Interviewer: The target is the UPF0235 protein BHK69_03685 from Alphaproteobacteria: MPAWRESPDGLLLSVRLTPRGGRDGLDGVETLADGREVLKVRVRASPSDGEANAALVALLAKLLGLPRSRVTLVAGASARSKTVLLEGDSATLLARLAAFLAAG

The starting binder is a nanobody, numbered sequentially along its chain: QVQLQESGGGLVQAGGSLRLSCAASGTLYRIISMGWYRQAPGKEREFVAAIGSGGRTLYADSVKGRFTISRDNAKNTVYLQMNSLKPEDTAVYYCAVVELPRGSTPLAPYWGQGTQVTVSS

Predicted complex (target, then binder):
């Protein structure tokens, strides 16, 4: 299962979030033991679920040029593995995301 | 403005190979990524592969091990070598270029017009 998938409303991301990562950013894609892919994300925010989740939403909104209301944590609020919905044109969102990951 | 010219598409039998090329021209500032996307009839455009200015590559799971992305920085050209092609690879393939923003907002990607790849069984 890829780290990003199209949906009728935009792009769904499978995310592994690392709090207290020294900086906010995208760290690439990791393939898990079961073959699923996750997008690795780090934030400076503390491990508190509320703070880390808010920082994740803010980072993705900023990087992709979306208002925060179009970035929704749809699963995994209390887990490090999370699902995020990005509302918008999925091709544009994917191209921007891929560009940030490839530019590394 | 940036103009993208794709080439290399066509009809090929399953198991065959094609090599796509995309040359970027025009007023280029700083390209940070070039990539390939595809769209089959009735489906949304999906990611295939991308390569950054430093040479880092990224692939969709469905093409890993079969497709290789590369670039020639002197020519601002990106290539996609497609091997072991399958009927499900049939789609219009689009080149995309992302530049470093010159201001506070991310730039929209530049897209090519697409090149058809048809894989027959």
């Amino acid at each position: 299962m890829p780290a990003w998938r199209e949906s009728p409303d935009g792009l769904l991301l499978s995310v592994r979030l690392t709090p207290r990562g020294g900086r906010d950013g995208l760290d690439g894609v990791e393939t898990l033991a079961d073959g699923r892919e996750v997008l690795k994300v780090r934030v400076r925010a503390s491990p508190s679920d509320g703070e880390a989740n808010a920082a994740l939403v803010a980072l993705l909104a900023k990087l992709l040029g979306l208002p925060r209301s179009r970035v929704t944590l749809v699963a995994g609020a209390s887990a490090r593995s999370k699902t995020v919905l990005l509302e918008g044109d999925s091709a544009t969102l994917l191209a921007r995301l891929a560009a940030f990951l490839a530019a590394g | 403005q940036v103009q993208l010219q794709e080439s290399g598409g066509g009809l090929v039998q399953a198991g065959g190979s094609l090599r796509l090329s995309c040359a970027a021209s025009g007023t280029l500032y700083r390209i940070i990524s070039m990539g390939w996307y595809r769209q089959a009839p009735g489906k949304e455009r999906e990611f295939v592969a991308a390569i950054g200015s430093g040479g880092r590559t990224l692939y969709a799971d469905s093409v890993k091990g079969r497709f290789t992305i590369s670039r020639d920085n002197a020519k601002n050209t990106v290539y996609l070598q497609m091997n072991s092609l399958k009927p499900e690879d049939t789609a219009v393939y689009y080149c995309a270029v992302v530049e470093l923003p010159r201001g506070s907002t991310p730039l929209a990607p530049y897209w090519g017009q697409g090149t058809q790849v048809t894989v027959s069984s």

Where do they meet?

Designer: Mostly along the target's alanine-rich C-terminal helix. The binder's framework residues Tyr37, Phe47 and Trp111 cover the target's Ala91, Leu94, Ala95 and Ala98, with Phe47 also reaching its Trp4. CDR2 sits at the helix's end, and CDR3 extends to the target's Gly65. All structures and binding outcomes here are computer predictions, not laboratory measurements.

Interviewer: In CDR3, the binder's Pro106 rests on the target's Gly65. What does the replacement P106E do?

Designer: It is computed to be favorable, and this variant becomes the parent sequence, the best design so far. Glu106 only grazes the target's Gly65 and Arg96, while the binder's Val98 gains contact with the target's Ala95. An acid near an arginine may help, though no salt bridge appears.

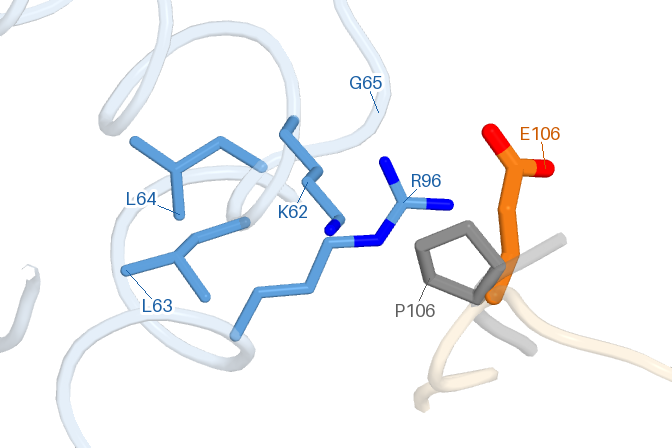
P106E near the target's Gly65 and Arg96, with the old side chain gray, the new one orange and target residues blue. Each close-up shows one of several predicted models, with close polar atoms joined by dashes; the discussion ignores those that don't recur across predictions.

Interviewer: Next door, the binder's Leu107 lies against the target's Phe100 and hydrogen-bonds through its backbone to the target's Arg96. What about L107I?

Designer: That step is computed to be unfavorable, so leucine stays. Ile107 touches both target residues, but the hydrogen bond disappears, the binder shifts and some framework packing is lost. Branching close to the backbone may hinder the loop's approach to the helix.

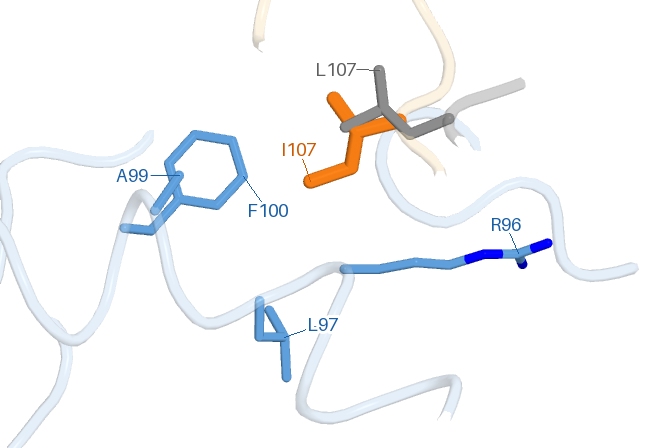
L107I beside the target's Arg96 and Phe100.

Interviewer: Take T105L, E106P and P109V together, all in CDR3. Thr105 has no stable contact, Glu106 has its light ones, and Pro109 sits on the target's Thr92 and Ala95.

Designer: The trio is computed to be strongly unfavorable and is dropped. No reliable binding arrangement emerges. Moving a proline could reshape the loop, but no single replacement can be blamed.

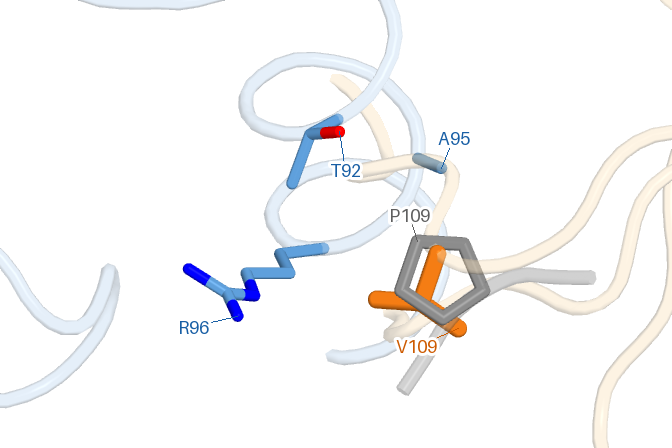
P109V laid onto the parent's pose, near the target's Thr92, Ala95 and Arg96.

Interviewer: And I32F, G52S and E106V? Besides Glu106, that alters CDR1's Ile32, against the target's Ala99, and CDR2's Gly52, which brushes the target's Ala102.

Designer: This combination is computed to be very unfavorable too, leaving the parent sequence unchanged. The binder's placement becomes uncertain. Larger side chains at 32 and 52 might crowd the helix, though neither is tested alone.

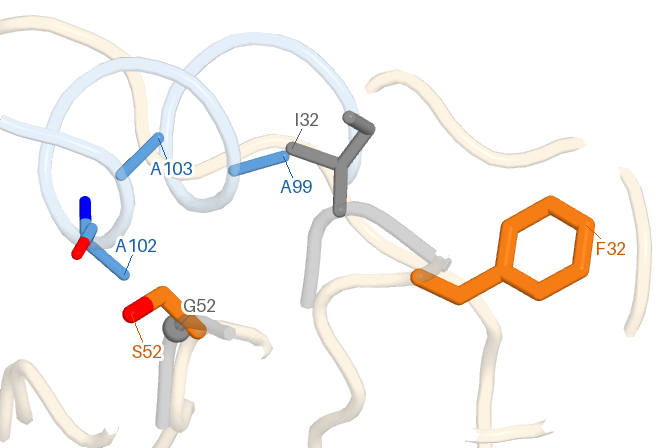
I32F and G52S laid onto the parent's pose, by the target's Ala99, Ala102 and Ala103.

Interviewer: What about I32L, L100R and P109V? The binder's Ile32 and Pro109 touch the helix as before, while its Leu100 has no lasting partner.

Designer: Together they are computed to be favorable, and all three carry forward. Val109 keeps the contacts with the target's Thr92 and Ala95, but neither Leu32 nor Arg100 holds on to the target. Elsewhere, the binder's Arg45 regains the target's Ala91, and its Arg56 hydrogen-bonds to the backbone of the target's Leu101. The benefit may be an indirect improvement in seating.

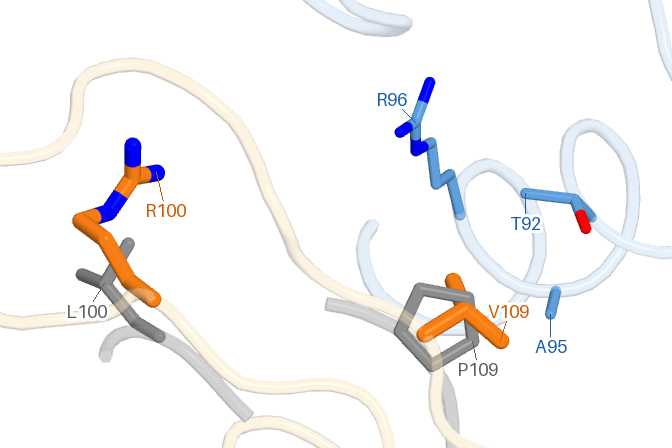
P109V and L100R, with the target's Thr92, Ala95 and Arg96.

Interviewer: Along with that hydrogen bond, Arg56 in CDR2 leans on the target's Ala102. How does R56W fare?

Designer: It is computed to be highly unfavorable, with no dependable model of the complex, so arginine remains. A helix's C-terminal end exposes backbone carbonyls that suit a long, positively charged hydrogen-bond donor. A rigid tryptophan probably cannot fill that role.

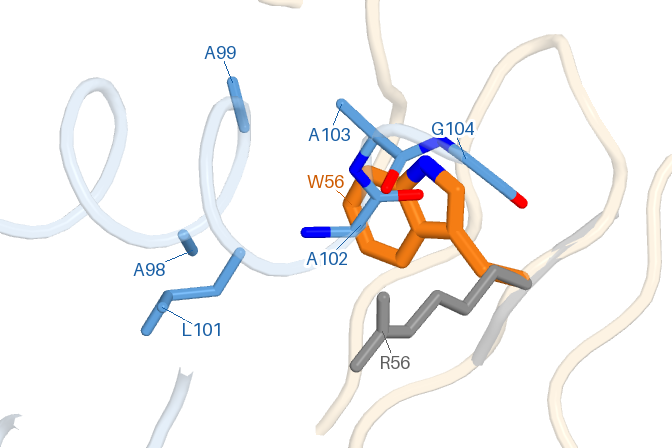
R56W laid onto the parent's pose, near the target's Leu101, Ala102 and Gly104.

Interviewer: Consider A50M, G52S and L107F. The binder's Ala50 and Gly52 skim the target's Ala98 and Ala102, and its Leu107 meets the target's Arg96 and Phe100.

Designer: The set is computed to be strongly unfavorable and is discarded. The binder finds no convincing position. All three replacements add bulk near the helix, so crowding is plausible.

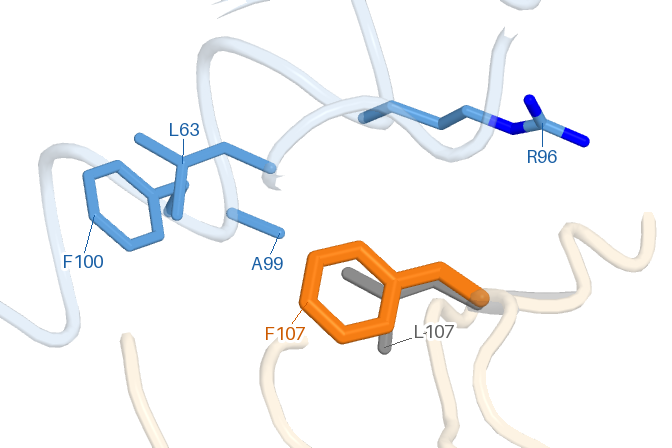
L107F with the target's Leu63, Arg96, Ala99 and Phe100.

Interviewer: What does T105L do alone, given that the binder's Thr105 makes no persistent contact?

Designer: On this parent sequence it is computed to be unfavorable, and it is not kept. Leu105 finds no partner either. The contacts don't explain the loss, though an exposed hydrophobic side chain would offer little.

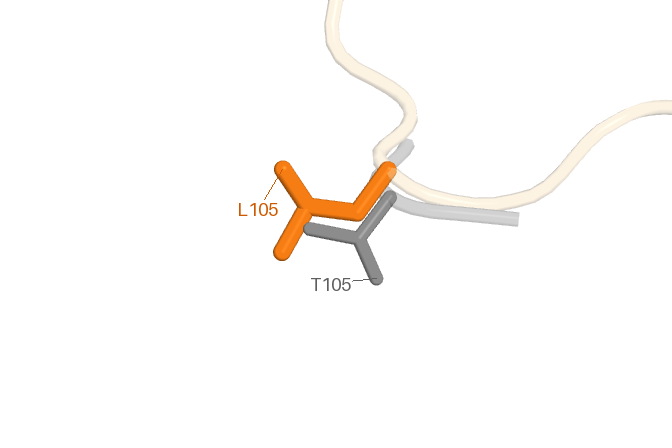
T105L, with no target residue close enough to draw.

Interviewer: And S33F, G52E and L107V? Ser33 in CDR1 touches the target's Ala99, while the binder's Gly52 and Leu107 sit as before.

Designer: Those are computed to be very unfavorable, and none is retained. There is no trustworthy complex to inspect. Two small residues facing the helix grow, and 107 again branches near the backbone, so any of them could contribute.

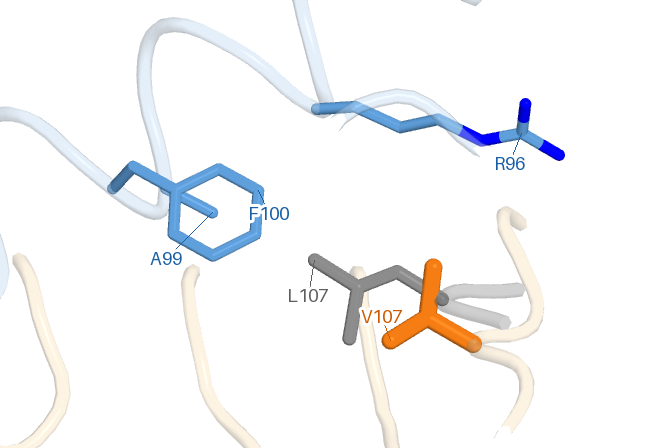
L107V laid onto the parent's pose, beside the target's Arg96, Ala99 and Phe100.

Interviewer: The binder's Ala108 has no regular contact with the target. Does A108N matter?

Designer: It is computed to be about neutral, so the parent sequence stands. Asn108 also stays clear of the target, which probably explains the indifference.

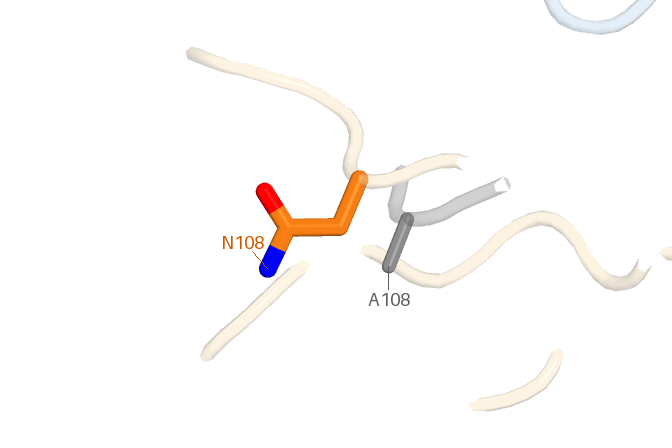
A108N, with no target residue near enough to show.

Interviewer: Now combine T105L, E106P and A108N. Of those binder residues, only Glu106 touches the target, at Gly65.

Designer: This step is computed to be favorable and gives the new parent sequence. Leu105 now nestles against the target's Lys62, Leu63 and Phe100, and Pro106 against its Gly65 and Arg96. Asn108 remains free, and the binder's Arg56 loses its bond to the target's Leu101.

Proline may shape the loop so that leucine reaches this hydrophobic patch, although asparagine's share isn't isolated. Context evidently matters: Leu105 and Pro106 also appear in the earlier unfavorable trio, which lacks Leu32, Arg100 and Asn108.

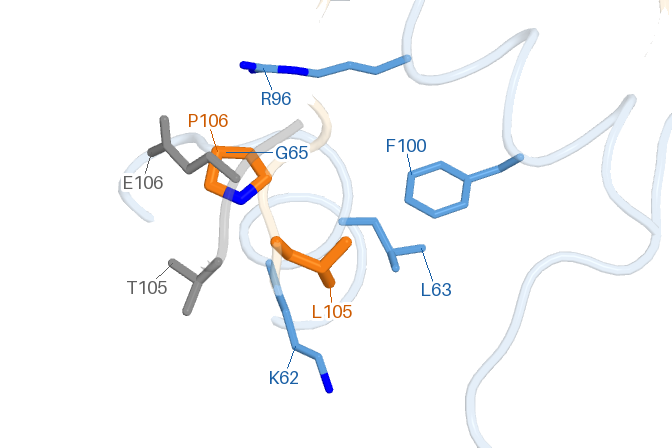
E106P and T105L by the target's Lys62, Leu63, Gly65, Arg96 and Phe100.

Interviewer: The binder's Leu107 still contacts the target's Arg96 and Phe100, with its backbone bond to Arg96. What happens with L107A?

Designer: The replacement is computed to be favorable and is adopted. Ala107 gives up the side-chain packing but keeps the hydrogen bond. The binder's Leu32 gains the target's Phe100, and its Glu44 gains the target's Ser7 and Pro8. Taken with the isoleucine result, this suggests that the backbone bond matters more than bulk here.

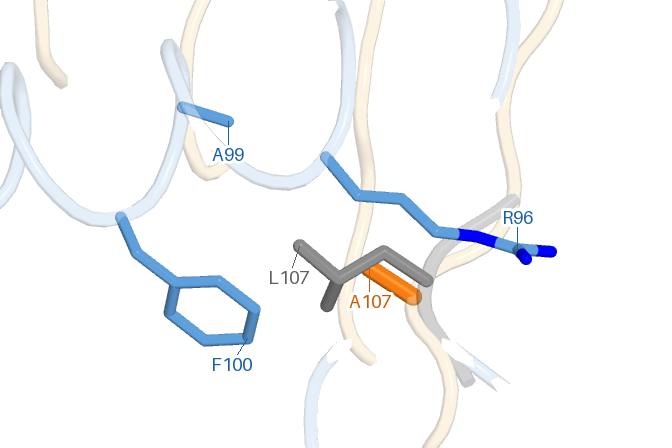
L107A beside the target's Arg96, Ala99 and Phe100.

Interviewer: In CDR2, Leu58 lies across the target's Ala98 and Leu101. What about L58S?

Designer: That is computed to be strongly unfavorable, so Leu58 stays. Serine makes no lasting contact, and the binder's Glu44 and Arg100 lose packing too. A short polar side chain probably leaves this hydrophobic stretch of helix uncovered.

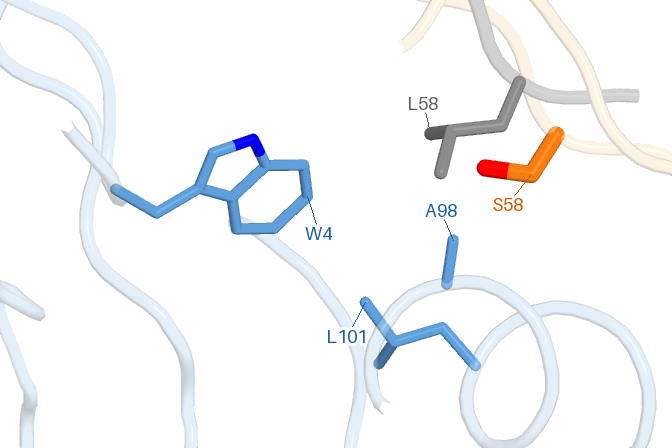
L58S near the target's Trp4, Ala98 and Leu101.

Interviewer: And P106G, where the binder's proline rests on the target's Gly65 and Arg96?

Designer: Glycine is computed to be highly unfavorable, and proline is kept. Gly106 loses both contacts, and the binder's Leu32 leaves the target's Ala99. Since glutamate serves in an earlier parent sequence, proline is not the only option. Glycine probably suffers from combining great flexibility with no side chain.

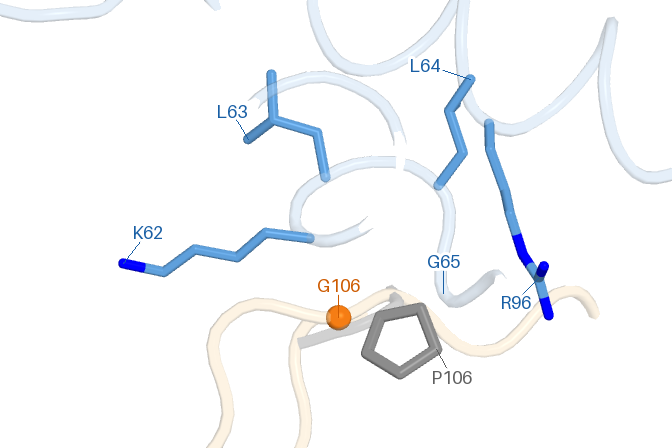
P106G near the target's Gly65 and Arg96.

Interviewer: The binder's Arg56 now touches the target's Ala102 and Gly104, hydrogen-bonding to the latter's backbone. What does R56N do?

Designer: It is computed to be very unfavorable and is set aside. Asn56 keeps the hydrogen bond but loses the packing, so that bond alone seems insufficient. Arginine's length and its charge near the target's C-terminus likely count, which also fits the tryptophan result.

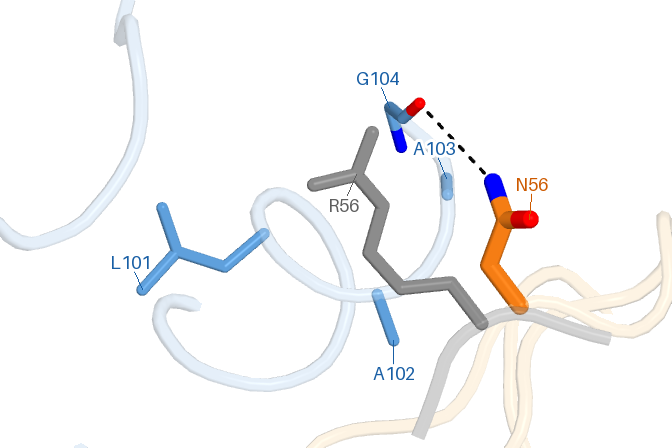
R56N by the target's Ala102 and Gly104.

Interviewer: What of A50V, G52I and R56W in CDR2? Ala50 grazes the target's Ala102, Gly52 grazes its Ala102 and Ala103, and Arg56 holds the helix's end.

Designer: The group is computed to be strongly unfavorable, with no credible placement, and the parent sequence is unchanged. R56W alone does comparable damage earlier, so this says little about the other two.

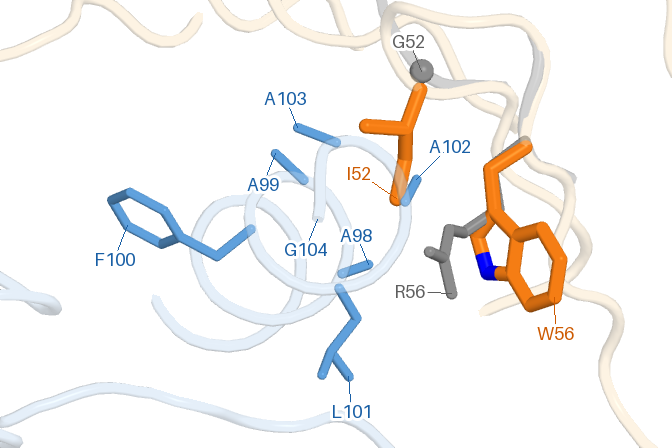
R56W and G52I laid onto the parent's pose, along the target's Ala98 to Gly104.

Interviewer: Which design comes out best overall?

Designer: The one carrying I32L, L100R, T105L, L107A, A108N and P109V, with Pro106 restored: QVQLQESGGGLVQAGGSLRLSCAASGTLYRILSMGWYRQAPGKEREFVAAIGSGGRTLYADSVKGRFTISRDNAKNTVYLQMNSLKPEDTAVYYCAVVERPRGSLPANVYWGQGTQVTVSS

It is predicted to bind far better than the starting nanobody, with a confidently modelled interface.

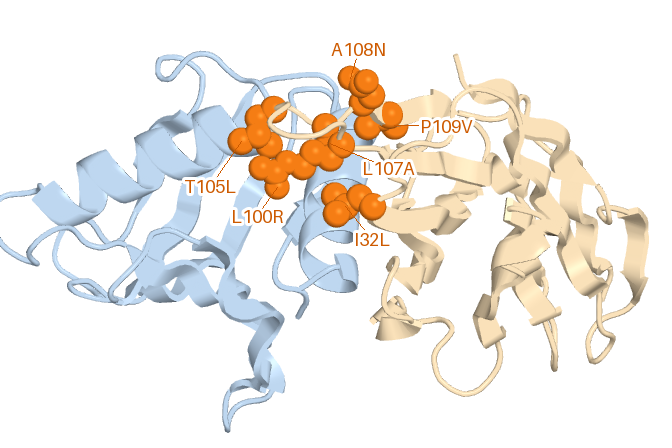
The whole final complex, with the target pale blue, the binder pale orange and side chains that differ from the start as orange spheres.

Interviewer: So what does this target want from a binder?

Designer: The predictions favor hydrophobic cover along its C-terminal helix, supplied by the binder's Leu32, Val98 and Val109 and by the framework's Tyr37, Phe47 and Trp111, which are never varied. In CDR2, they favor leucine at 58 over the target's Ala98 and Leu101, and a long, positive arginine at 56. In CDR3, they favor Leu105 on the target's Leu63 and Phe100, in the company of Pro106, and a small residue at 107 that preserves the backbone bond to the target's Arg96.

They disfavor serine at binder position 58, tryptophan or asparagine at 56, glycine at 106 and isoleucine at 107. Enlarging the binder's Ser33, Ala50 or Gly52 also looks risky, though that evidence comes only from combined replacements.